Interviewer: The target is a ParE-like toxin domain protein from a type II toxin-antitoxin system of Bacillales: MSEYRYKLSSRAKQVLKKIKDKALLRRYQATMWAICERPFEGDPKVGDLGGVFTVGFRYVDGEHRVAYTVVEDGDTEPFVLILLVGTRENFYEELKRIWKGL

The starting design is a 76-residue minibinder: QRRPMSREHERELIRLLEAVLDSGTAEALERFRARVREWERQGLEPRSPTFDALIRVGAAEPPDEDGAFELDSKPR

Where do they meet?

Designer: The binder's first helix lies against target strand residues Lys7, Val71 and Phe79. Its third helix covers target Trp99, and its long terminal loop runs past target Ser10, Lys17 and Trp33. All structures and binding outcomes here come from computation, not experiment. Each design mutates the best binder so far, the parent.

Interviewer: How does Glu18Asp + Asp66Ile + Asp72Val fare?

Designer: It scores below the parent. In the first helix, Asp18 gains a salt bridge to target Lys7 but leaves target Phe79. The loop trades a salt bridge to target Lys17 and backbone hydrogen bonds to target Tyr6, Gln29 and Trp33 for packing. Those polar losses may outweigh the gains.

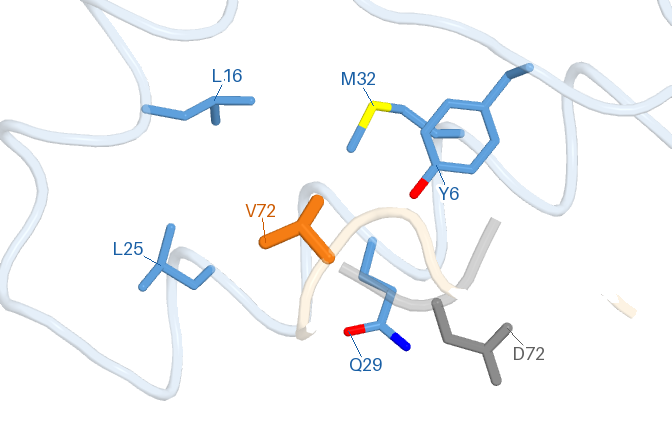
Asp72Val near target Tyr6 and Gln29, with the old binder laid onto the new pose, the old side chain gray, the new one orange and target residues blue. These views use one predicted model apiece and draw its polar contacts as dashes; the text goes by what most predictions agree on, which may be fewer bonds.

Interviewer: What about Asp22Tyr + Arg56Lys?

Designer: It is strongly disfavored by the calculation. In the parent, Asp22 pairs with target Lys7, and Arg56 in the third helix hydrogen-bonds to the backbone of target Trp99 and Lys100. The variant cannot be placed reliably, so contacts cannot apportion the blame.

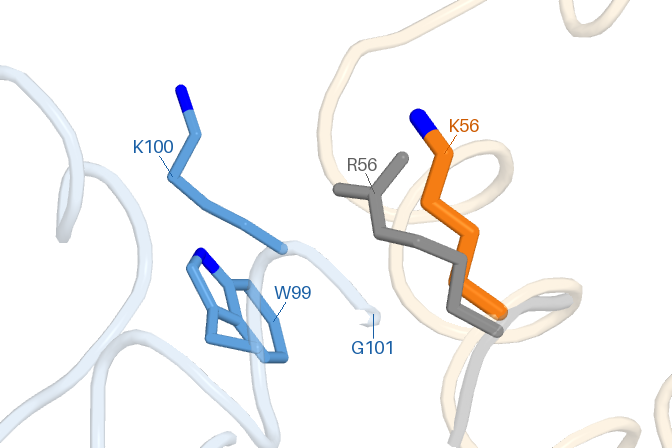
Arg56Lys beside target Trp99, Lys100 and Gly101.

Interviewer: And Leu21Ile + Arg56Gln?

Designer: That is far inferior by the score. Ile21 keeps target Lys7 and Leu81 but loses target Phe79. Gln56 rests against target Lys100 and Gly101 without arginine's hydrogen bonds. Either loss could matter.

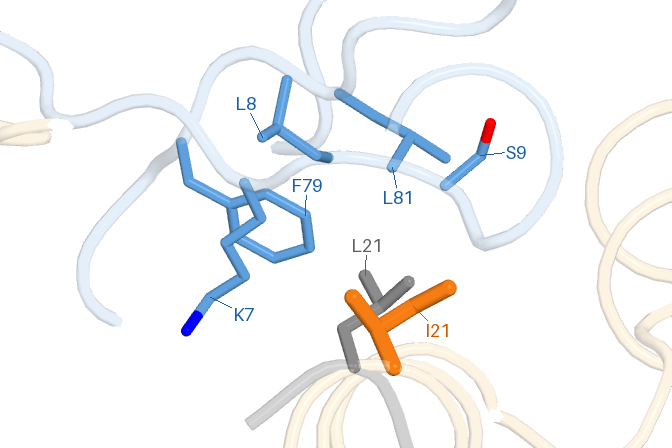
Leu21Ile among target Lys7, Phe79 and Leu81.

Interviewer: What does Thr50Lys do?

Designer: It is expected to enhance affinity, and this design becomes the parent. Like threonine, lysine at this third-helix position touches target Trp99, but it adds a hydrogen bond to the backbone of target Val70. Its length probably brings the amine within reach.

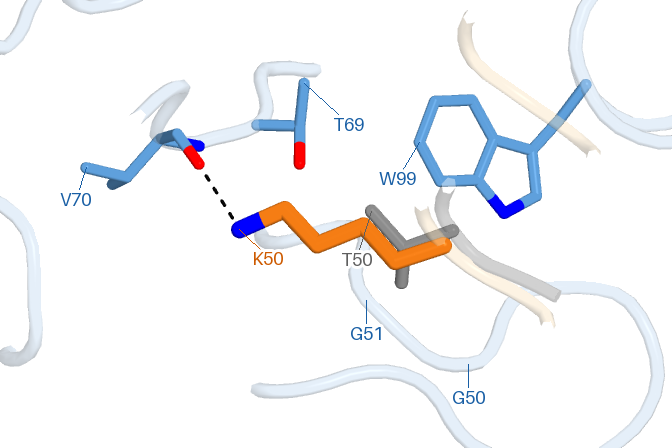
Thr50Lys near target Val70 and Trp99.

Interviewer: How about Phe69Asn?

Designer: It scores level with the parent, which stays. This loop position loses its packing against target Leu16 and Lys17, suggesting that the ring contributes little.

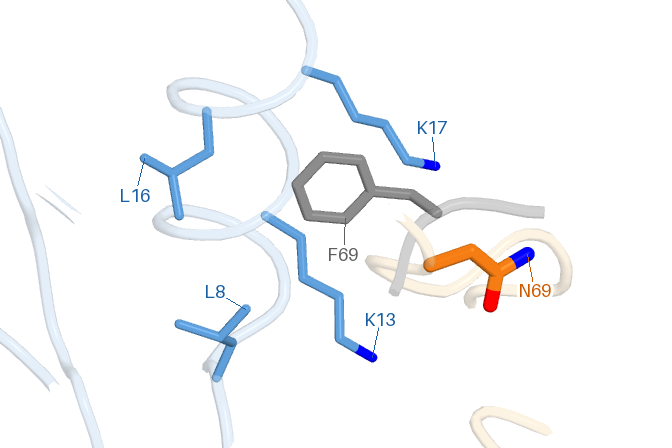
Phe69Asn near target Leu16 and Lys17.

Interviewer: And Ala53Met + Arg56Leu?

Designer: The pair is computed to be highly unfavorable. Met53 extends beyond target Trp99 to target Val52, Thr69 and Leu83, while binder Lys50 and Leu54 lose that tryptophan. Leu56 touches target Ile98 and Trp99, but its side chain cannot donate hydrogen bonds. The new packing seems a poor substitute for what is lost.

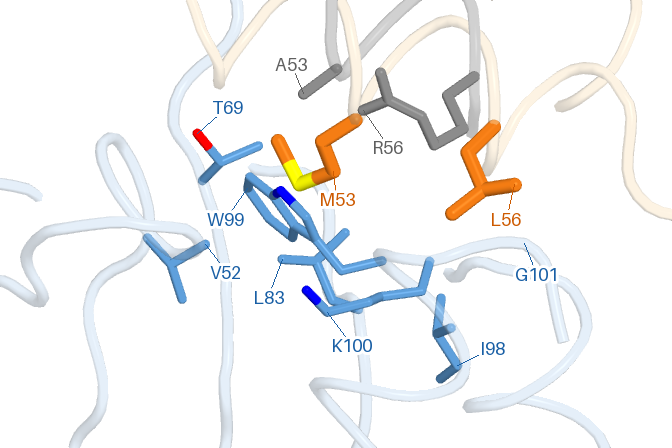
Ala53Met + Arg56Leu with target Leu83, Ile98 and Trp99.

Interviewer: What happens with Ser73Met?

Designer: The calculation is indifferent, so it is not kept. This loop residue shifts from target Tyr6 to target Gln29, and neighboring binder Asp72 loses backbone bonds to target Tyr6 and Trp33. The loop appears to tolerate some rearrangement.

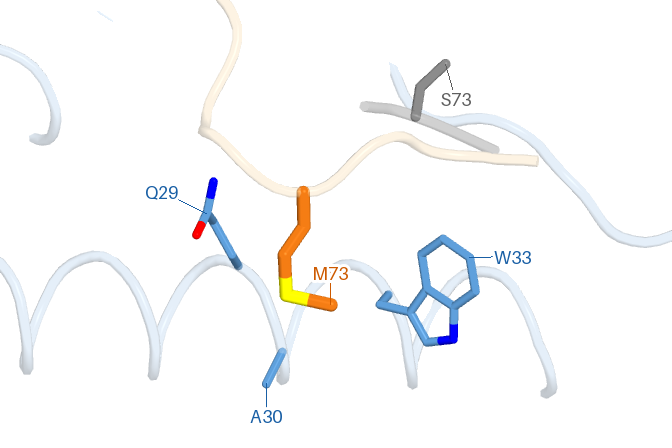
Ser73Met near target Gln29 and Trp33, with the old binder laid onto the new pose.

Interviewer: And Phe69Trp?

Designer: It is computed to be neutral and is set aside. The larger ring adds target Leu8 and Lys13 to phenylalanine's contacts, yet the broader packing brings no predicted benefit.

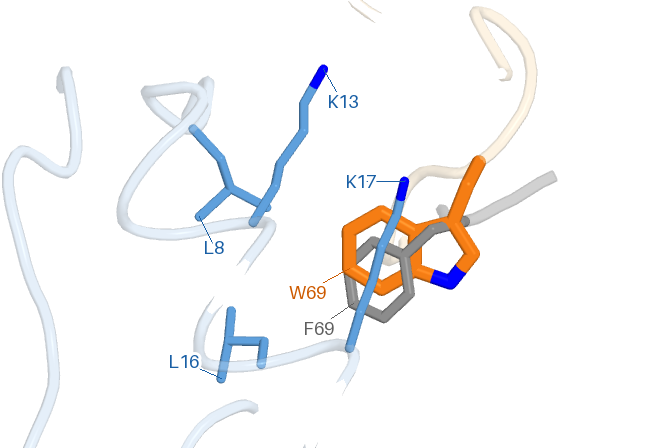
Phe69Trp among target Leu8, Lys13, Leu16 and Lys17.

Interviewer: How does Lys50Glu + Leu54Val + Lys74Tyr compare?

Designer: It is inferior by the score. Glu50 cannot donate lysine's hydrogen bond to target Val70 and only grazes target Trp99. Val54 retains target Val71 and Trp99, while Tyr74 exchanges faint contacts for packing on target Leu25. Losing Lys50 is a plausible cause, though it is not isolated here.

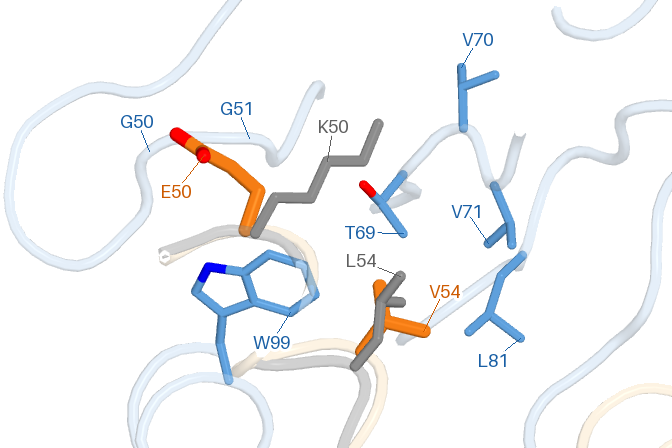
Lys50Glu + Leu54Val near target Val70, Val71 and Trp99.

Interviewer: What about Arg11Asn + Ala53Trp + Leu54Gln?

Designer: It scores far below the parent, and no dependable pose emerges. The mutations remove the charge that pairs with target Asp75, put bulk beside target Trp99, and make the side chain over target Val71 polar. Any of these could be responsible.

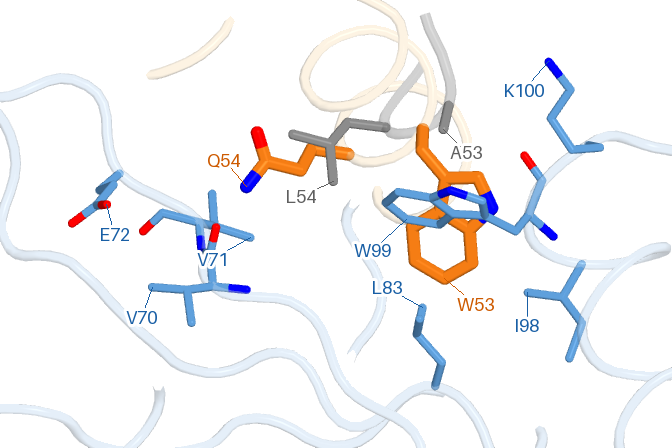
Ala53Trp + Leu54Gln near target Val71 and Trp99, with the variant laid onto the parent's pose.

Interviewer: And Arg56Asp?

Designer: This is expected to reduce affinity sharply. The model finds no convincing placement, and here one mutation suffices. Aspartate is short and negative, so it probably cannot engage the backbone carbonyls of target Trp99 and Lys100. They sit at a helix's C-terminal end, which generally suits a positive donor like arginine.

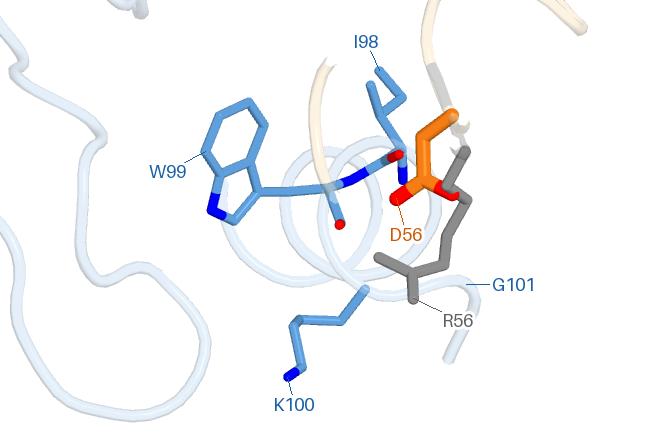
Arg56Asp near target Trp99 and Lys100, with the variant laid onto the parent's pose.

Interviewer: What comes of Glu18Ala + Glu61Gln?

Designer: The pair is favored by the calculation and joins Lys50 in the parent. Ala18 keeps target Phe79 and releases target Lys7, while binder Leu17 and Asp22 gain packing on those two, respectively. In the loop, Gln61 retains the bond to the backbone of target Ser10 but not to its side chain. Closer helix packing or less negative charge may help, but neither mutation can be credited alone.

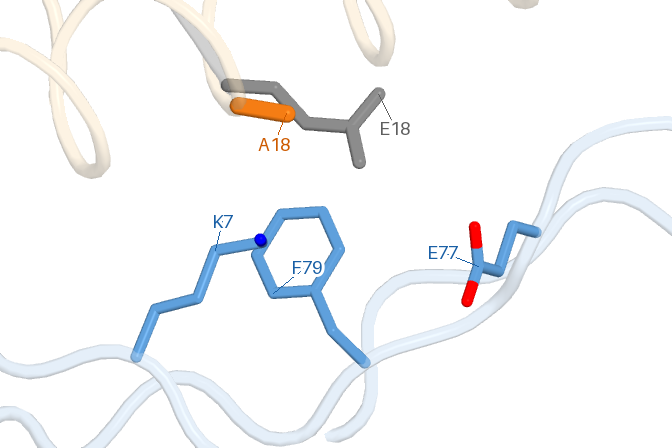
Glu18Ala beside target Lys7, Glu77 and Phe79.

Interviewer: How about Leu21Val?

Designer: It ties with the parent, so leucine stays. Valine loses target Phe79 and Leu81, but new contacts, including loop hydrogen bonds to target Ser10, may compensate.

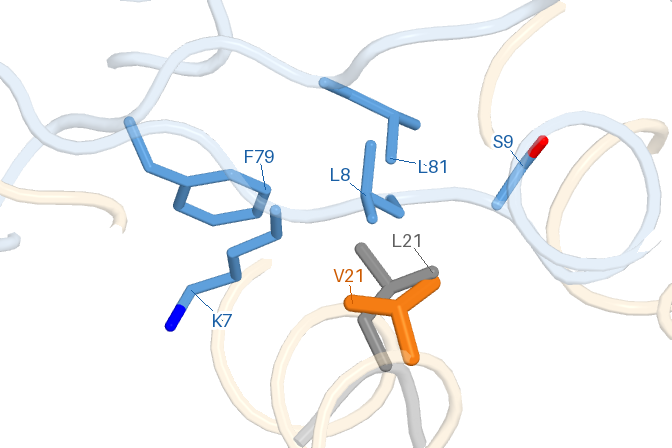
Leu21Val among target Lys7, Phe79 and Leu81.

Interviewer: And Arg7Gln + Leu71Gly?

Designer: Predicted affinity is about unchanged, and neither is kept. Binder Arg7 has no stable partner in the parent, and Gln7 only brushes target Asp73. Gly71 gives up most of leucine's contact with target Gln29, apparently at little cost.

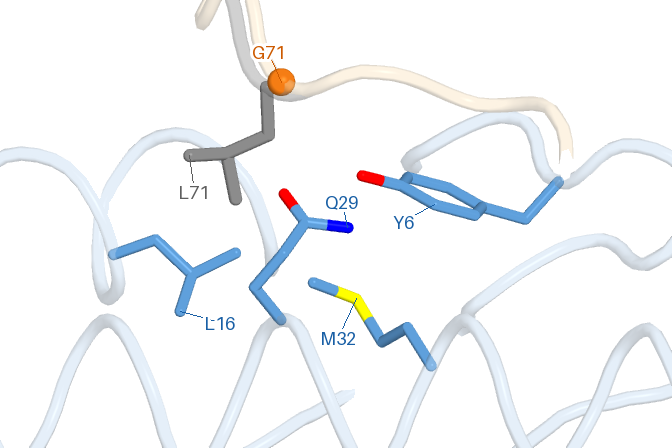
Leu71Gly near target Tyr6 and Gln29.

Interviewer: What does Phe69Glu + Ser73Met do?

Designer: It is equivalent by the score, and the parent stands. Glu69 loses the ring's packing and hardly reaches target Lys17. Met73 bonds through its backbone to target Tyr6 and lies against target Leu25, Tyr28 and Gln29, perhaps offsetting polar contacts lost by binder Asp66 and Asp72.

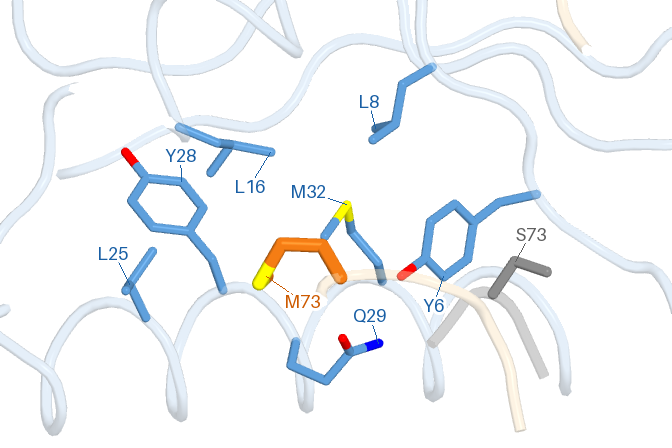
Ser73Met near target Tyr6, Leu25, Tyr28 and Gln29, with the old binder laid onto the new pose.

Interviewer: And Ala19Glu + Pro62Val + Phe69Ala?

Designer: It scores above the parent and replaces it. First-helix position 19 has no lasting target contact before or after, and Ala69 lets go of target Leu16 and Lys17. Where proline packed against target Ser10, Val62 makes a backbone hydrogen bond, and binder Gln61 gains contacts with target Ser9 and Ser10. Removing proline's constraint may seat the loop better, though the mutations are not separated.

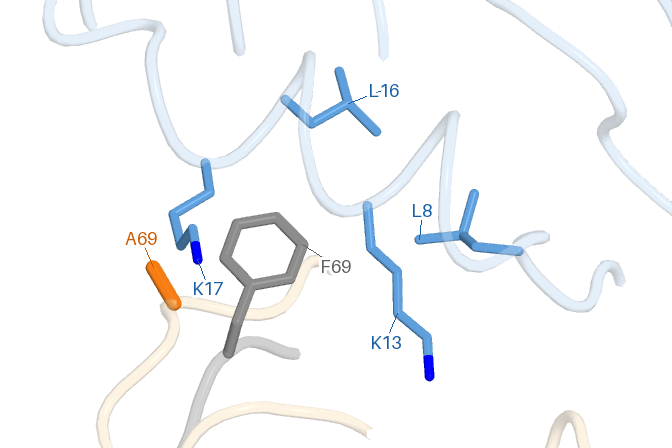
Phe69Ala near target Leu16 and Lys17.

Interviewer: Which design is best overall?

Designer: That one, which is far superior to the start by the score. It carries Glu18Ala + Ala19Glu + Thr50Lys + Glu61Gln + Pro62Val + Phe69Ala: QRRPMSREHERELIRLLAEVLDSGTAEALERFRARVREWERQGLEPRSPKFDALIRVGAAQVPDEDGAAELDSKPR

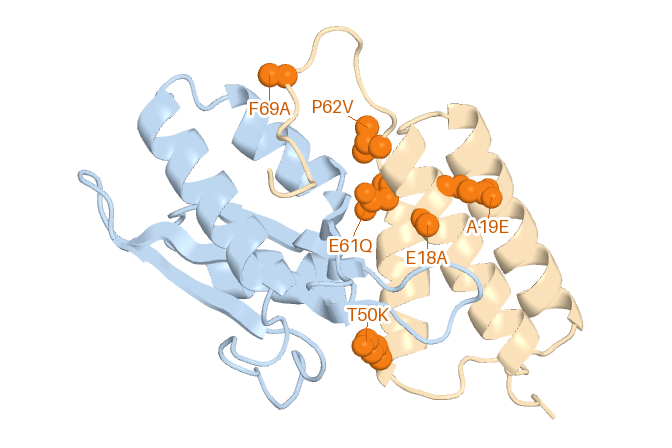
The final complex, with the target pale blue, the binder pale orange and side chains that differ from the start as orange spheres.

Interviewer: What does this target want from a binder?

Designer: The predictions favor a third helix with long, positive donors reaching the target backbone: Lys50 for target Val70, and Arg56 for target Trp99 and Lys100. Every design replacing Arg56 scores far lower. Around target Trp99, the best design keeps small Ala53 and aliphatic Leu54 and Val57.

On the first helix, the favored arrangement has nonpolar Ile14, Ala18 and Leu21 over the target strands, with Asp22 pairing with target Lys7. In the loop, it has Gln61 and Val62 hydrogen-bonding to target Ser10, while extra packing from binder positions 69 and 73 earns nothing evident.

The calculations argue most clearly against an acid at binder position 56. On the weaker evidence of combined mutations, they also discourage an acid at 50, bulk at 53 and a polar side chain at 54.